Designing a minibinder against a DUF2203 domain-containing protein

The target is a DUF2203 domain-containing protein from unclassified Candidatus Omnitrophota.

Target sequence: MTRKKRRIFTLQEADALLPELEKRLKLLRTKKEAYSRTHDLLFMHELVCTAERTNGVLEEKDDLEDGIHALEGAIEDLAKDVETIFAMGCLLRNIEKGRVEFFGKHEGREVYFSWQLGEPHISHYRPFEGKVHERVPLSGKPATKSQK

Starting binder sequence: MSLEEIFELLEENEDEYNEKFVKRLKEQFDDPEMKEKLEKKIKKNPSAFADMISVFKNPNASKTRKRRALLFLRWFALFFPYDEDEDEDEEEE

Here is the predicted structure of the unmutated complex.
């Protein structure tokens, strides 16, 4: 069921977005990693505090409250960053790899143009009904050796 | 634990952020592939989700502890669709 597609990209339109996407995806990945590390530390801290209360030992943790407040602000910022990427019209597929897709047409067929951080331009697509991880080269083959 | 139990718990602990995340989560699960992926992740980590939910069911849990549990749900709901691919599920064979 595909009736909710809002924007159809040409390859040129999608390529034009890559410099901004590169900056945003790198920052998003860095901010997500920083959030996850801080969250894991606070989660471990709370488990220790819970065990102490169970054993009749209580401790007030002002830095725990400050840490939670900071994370509440950070998750909102992350949500806005994700929404900004969606507003550019692309589909965010994998944050760690920095993979995005753009709905478009290739050789008369609907496809998802696929790009990942580290690639200089869009050189792959996913067939419209292909599996989420599938990436097919746009050109398919290099030039033949007879043109050497 | 089921996806409907998680939705019910999130709705019972409503605030402005919770309402936004519940709406986003429901929209993501209109896609059957996403629904199956989420349920698979919950089944792989049942104790982590059970521990988080027990905080909301504990009348003695502080507001601070409930806020932290909501951060886990919000973080999960925000990043779950963009997390690791299914490819890692094929390594154990």
């Amino acid at each position: 069921m595909t009736r909710k597609k809002r924007r159809i990209f040409t390859l040129q339109e999608a390529d034009a977005l890559l410099p901004e996407l590169e900056k945003r995806l790198k920052l998003l990945r860095t901010k997500k990693e920083a959030y996850s590390r801080t969250h894991d530390l606070l989660f471990m801290h709370e488990l220790v505090c819970t065990a102490e209360r169970t054993n009749g030992v209580l401790e007030e943790k002002d830095d725990l409250e400050d840490g939670i407040h900071a994370l509440e602000g950070a998750i909102e910022d992350l949500a806005k960053d994700v929404e900004t990427i969606f507003a550019m019209g692309c589909l965010l597929r994998n944050i760690e790899k920095g993979r995005v897709e753009f709905f478009g047409k290739h050789e008369g067929r609907e496809v998802y143009f696929s790009w990942q951080l580290g690639e200089p331009h869009i050189s792959h697509y996913r067939p419209f009904e292909g599996k989420v991880h599938e990436r097919v080269p746009l050109s398919g083959k290099p030039a033949t050796k007879s043109q050497k | 634990m089921s996806l409907e139990e998680i939705f019910e718990l999130l709705e019972e602990n409503e605030d402005e952020y919770n309402e936004k995340f519940v709406k986003r989560l429901k929209e993501q699960f209109d896609d059957p592939e996403m629904k199956e992926k989420l349920e698979k992740k919950i089944k792989k980590n049942p104790s982590a989700f059970a521990d988080m939910i027990s905080v909301f069911k504990n009348p003695n849990a502080s507001k601070t502890r409930k806020r932290r549990a909501l951060l886990f749900l919000r973080w999960f709901a925000l990043f779950f669709p963009y997390d690791e691919d299914e490819d890692e599920d094929e390594e154990e064979e």

All structures and effects on binding described here are computed estimates, and none has been tested experimentally.

1. For the Y17E and F79Y variant, binding is predicted to be worse. On binder helix 5, F79 packs against target K32, L78 and I95. Tyrosine keeps K32 and hydrogen-bonds to target E96, but leaves the two hydrophobic partners. Meanwhile, E17 puts a negative charge near target E76. Either change could be costly, and neither is kept.

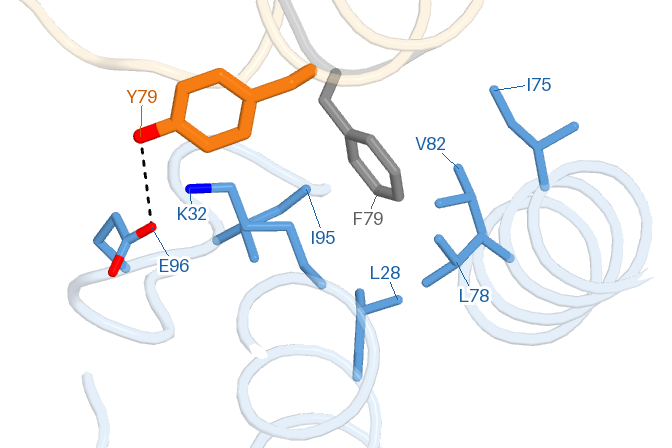
F79Y near target K32, L78, I95 and E96, with the old side chain gray, the new one orange and target residues blue. Each close-up shows one of several predicted models, with close polar atoms joined by dashes; the text follows the consensus of the predictions, so the two can differ.

2. L78K with D83F, compared with the parent sequence, is predicted to reduce affinity sharply. Binder L78 sits against target I75, L78, A79 and V82, whereas loop residue D83 only grazes target N94. The variant has no reliable modeled pose, so its contacts cannot be read. A charge on that hydrophobic patch is the likelier problem, but the swaps are not separated.

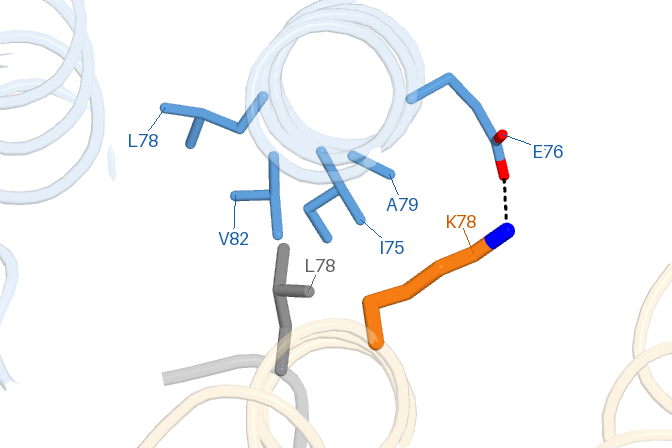
L78K beside target I75, L78, A79 and V82.

3. Under Y17K and K20I, predicted affinity moves upward. Neither original residue has a steady target contact. Now K17 lies against the acidic target E76, and I20, on helix 2, packs against target A79 and E83. Salt bridges also form from binder K23 to target E83 and from binder R74 to target E76, while binder R24 reaches target F86. The pair seems to draw helix 2 into the interface, and both swaps enter the parent sequence.

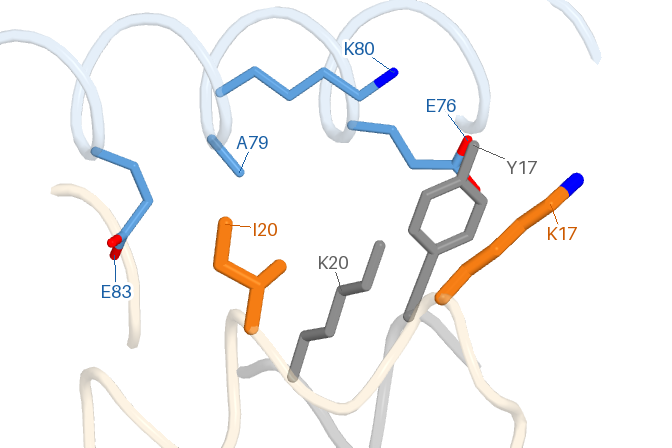
K20I and Y17K near target E76, A79 and E83, with the old binder laid onto the new pose.

4. With R24Y and W75R, the binder is predicted to hold the target less tightly. On helix 2, Y24 packs against target V82 and F86 but lacks the arginine's salt bridge to target E83. On helix 5, R75 keeps the tryptophan's contact with target Y35 and pairs with target D40. The pose also shifts, making the loss hard to assign. The parent sequence stands.

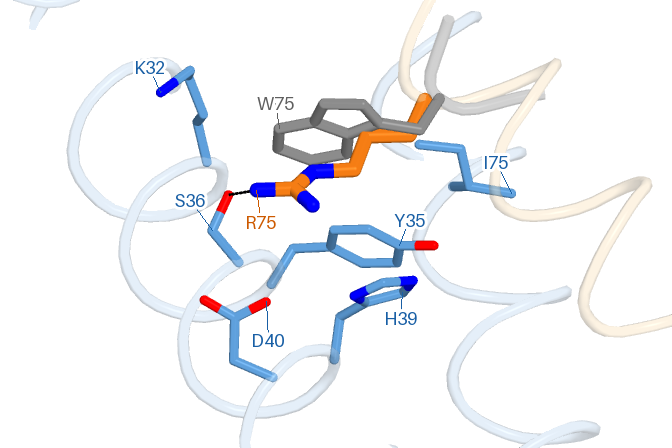
W75R among target Y35, H39 and D40.

5. For the variant with W75R alone, modeled binding is better. The pose shifts, and R75 packs against target H39 where tryptophan met target Y35. A flexible, charged side chain may suit this partly polar surface, although the contacts do not clearly explain the gain. The result points to R24Y as the liability in variant 4. W75R is carried forward.

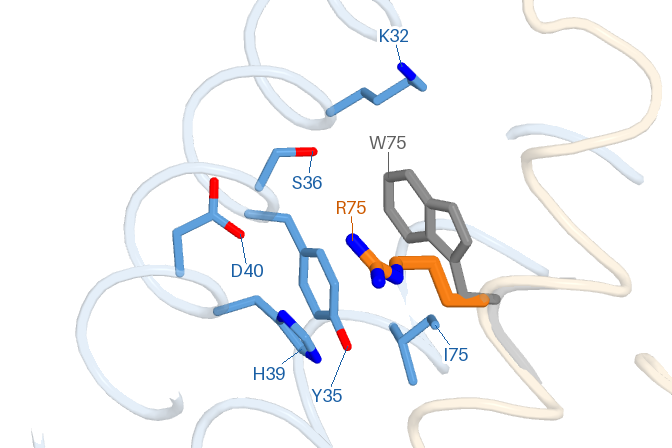
W75R beside target Y35 and H39.

6. D83E is predicted to leave affinity about where it is in the parent sequence. Binder D83 lies near the like charge of target E96, and the longer glutamate reaches target K32 to form a salt bridge. However, binder K17 loses its packing and salt bridge with target E76, which binder N18 now touches. These changes may cancel, and the swap is not kept.

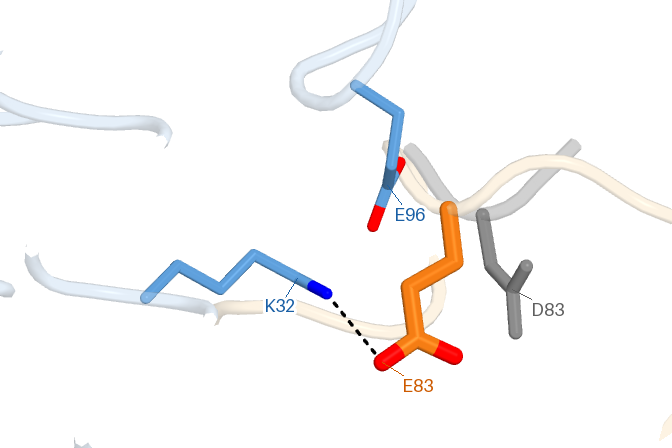
D83E near target K32 and E96.

7. Under F21S, computed affinity moves downward. The phenylalanine on helix 2 covers target I75 and A79, while serine scarcely reaches A79. The salt bridge from binder R74 to target E76 also disappears. A small polar side chain probably leaves this hydrophobic surface poorly covered, and F21 stays.

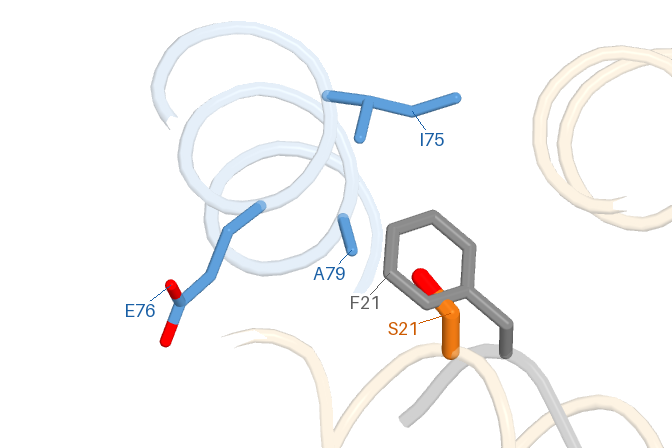
F21S facing target I75, E76 and A79.

8. With R67N, the modeled binder grips the target less tightly. On helix 5, R67 lays its long side chain against target I68 and pairs its charge with target E72. Asparagine is short and neutral and only brushes them, which likely explains the loss. R67 is retained.

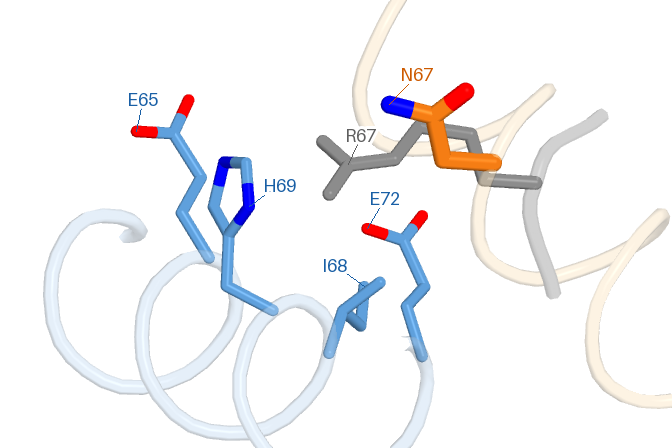
R67N near target E65, I68 and E72.

9. For the R68M and D83T variant, predicted binding improves. Binder R68 packs against target F43 and E46 and forms a salt bridge with E46. Methionine gives up the bridge but keeps the packing and extends it to target L42 and I68, a good chemical match for a largely hydrophobic site. T83 makes only faint contacts but removes the negative charge near target E96. Either swap may contribute, and both join the parent sequence.

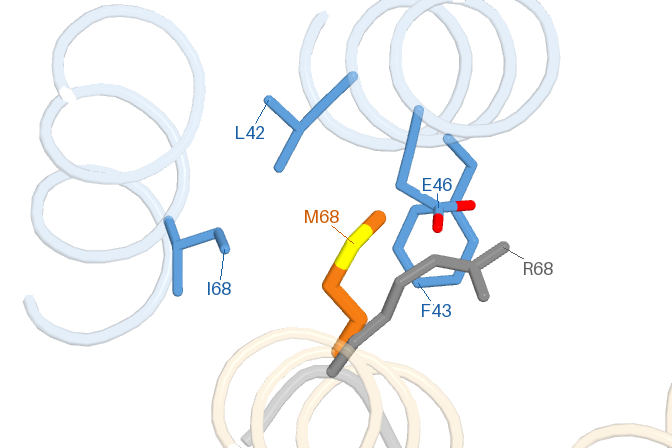
R68M among target L42, F43, E46 and I68.

10. R24W with D31E is predicted to reduce affinity greatly. W24 packs against target V82, E83 and F86 but cannot form a salt bridge. Binder K23 and R74 also lose their bridges to target E83 and E76, and binder I20 leaves target A79. New bridges, from binder E31 to target R93 and from binder E84 to target K97, evidently do not compensate. Both swaps are dropped.

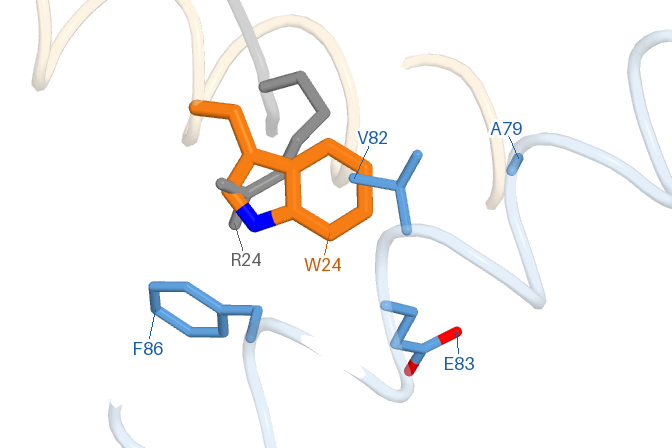
R24W against target V82, E83 and F86.

11. Under I20E, expected affinity falls. Isoleucine packs against target A79 and E83, whereas glutamate hardly touches E83 and shares its charge. Binder F21 loses target I75, and the bridges from binder K23 and R74 disappear. I20 stays, and it seems to help seat helix 2 for its neighbors.

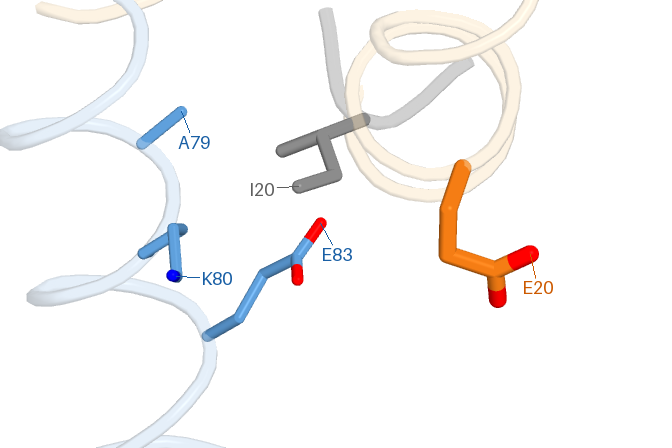
I20E near target A79, K80 and E83.

12. With E19P and E84D, the binder is predicted to bind about as tightly as before. Binder position 19 has no steady target contact with either residue. In the loop after helix 5, D84 turns the glutamate's glancing contacts into a hydrogen bond with target N94 and a salt bridge with target K97. Such peripheral links may be worth little, or the proline may offset them. The parent sequence is unchanged.

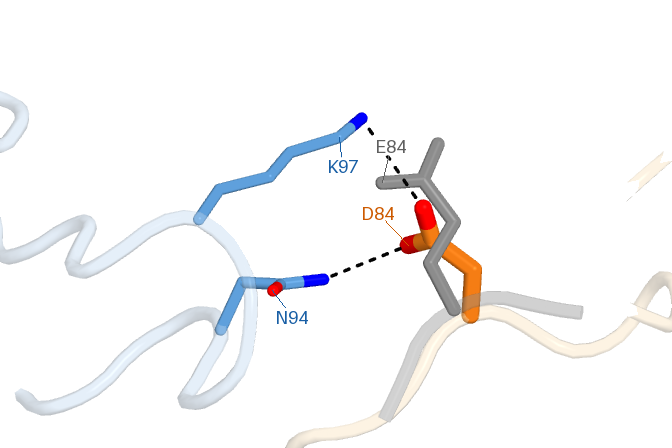
E84D beside target N94 and K97.

13. For the I6L and E88D variant, computed binding is worse. Binder position 6, on helix 1, makes no steady contact before or after, and loop position 88 gains only a faint touch on target H133. The contacts do not explain this result, and neither swap is kept.

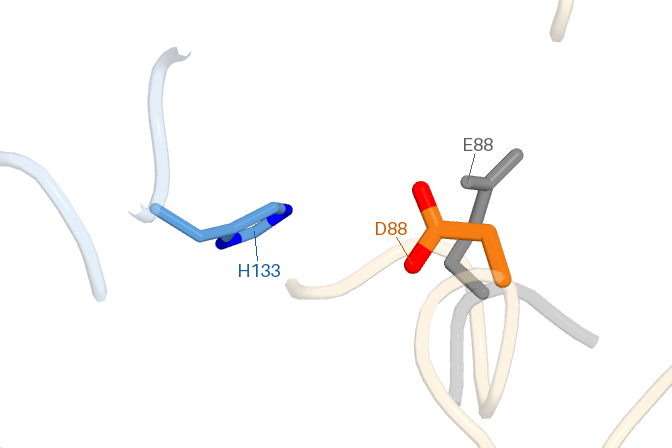
E88D near target H133.

14. R24W alone is predicted to reduce affinity greatly, so this swap is enough to explain variant 10. Tryptophan packs against target V82 and F86, but the arginine's bridge to target E83 is gone, and those from binder K23 and R74 again go with it. Together with variant 4, this suggests that aromatic packing cannot replace the positive charge here. R24 remains.

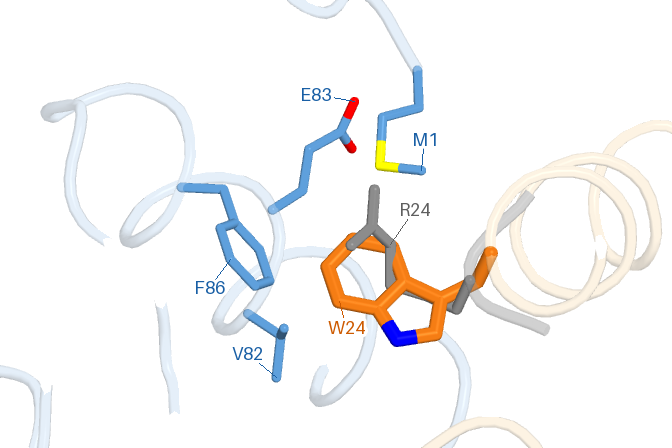
R24W facing target V82, E83 and F86.

15. Under S54A and R74Q, modeled affinity declines. Binder position 54, on helix 4, has no steady contact in either form. On helix 5, R74 packs against target I75 and pairs with target E76, while the shorter, neutral glutamine just grazes I75. That loss is the more plausible cause, though it is not isolated. Both swaps are discarded.

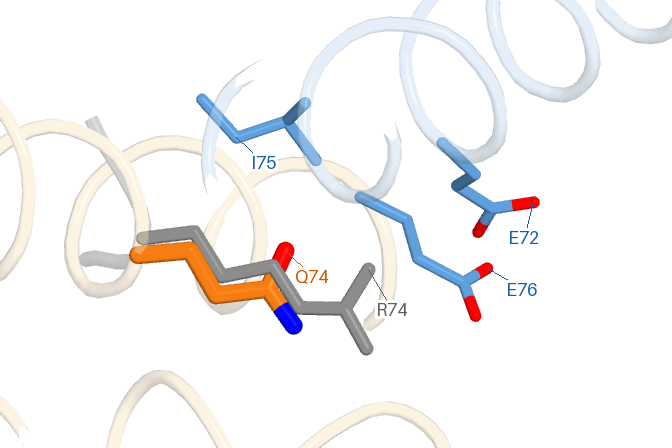
R74Q near target E72, I75 and E76.

16. With T64F, the binder is expected to bind less tightly. The threonine on helix 5 only skims target L64 and I68, and phenylalanine packs against both and target E46. Farther along the helix, however, binder F72 loses target F43, and binder L78 and F79 lose target I75. The bulky ring may disturb how the whole helix sits, and T64 stays.

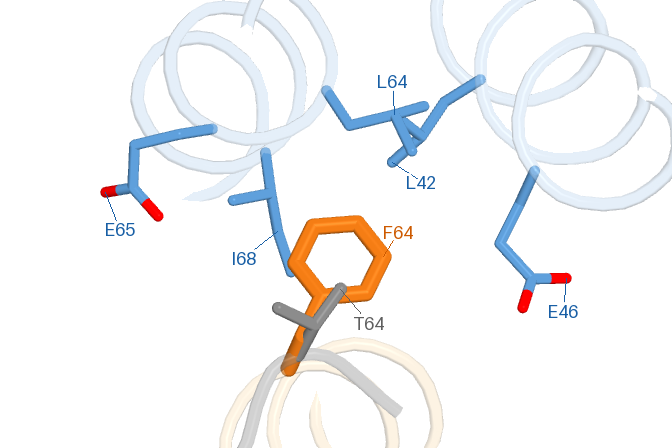
T64F among target E46, L64 and I68.

The best design is variant 9, which carries Y17K, K20I, R68M, W75R and D83T. It is predicted to bind far better than the starting binder, and its modeled interface is confident.

Final binder sequence: MSLEEIFELLEENEDEKNEIFVKRLKEQFDDPEMKEKLEKKIKKNPSAFADMISVFKNPNASKTRKRMALLFLRRFALFFPYTEDEDEDEEEE

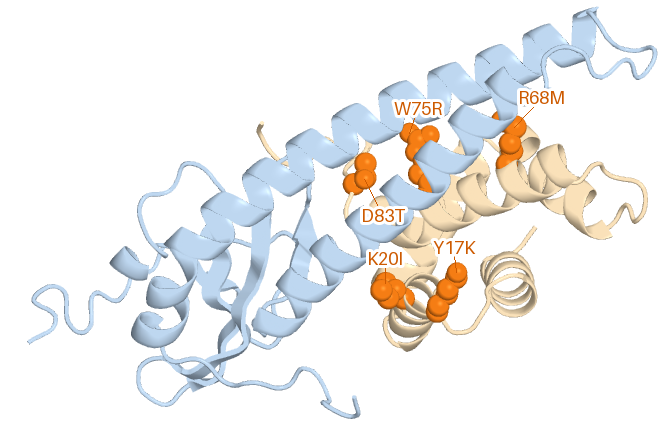
The final complex, with the target pale blue, the binder pale orange and side chains that differ from the start shown as orange spheres.

The predictions favor a hydrophobic center supplied by binder helices 2 and 5. Binder I20, F21, L78 and F79 cover the patch around target I75, L78, A79 and V82, while binder M68 and F72 meet the region around target F43. Binder L71 and Y82 add packing, and Y82 makes a backbone hydrogen bond with target I95, though neither position is tested by a swap.

Around this center, the models favor long, positive side chains facing the target's acids. Binder K23 and R24 pair with target E83, binder R74 with target E76, binder R67 with target E65 and E72, binder R65 with target E46, and binder R75 with target D40.

The predictions argue against an acid at binder position 20, a small polar residue at 21, aromatics at 24, a bulky ring at 64 and a short neutral residue at 67. Paired swaps suggest, less firmly, avoiding lysine at 78 and keeping arginine at 74. Extra salt bridges from the loop after helix 5 bring no clear predicted gain in these variants.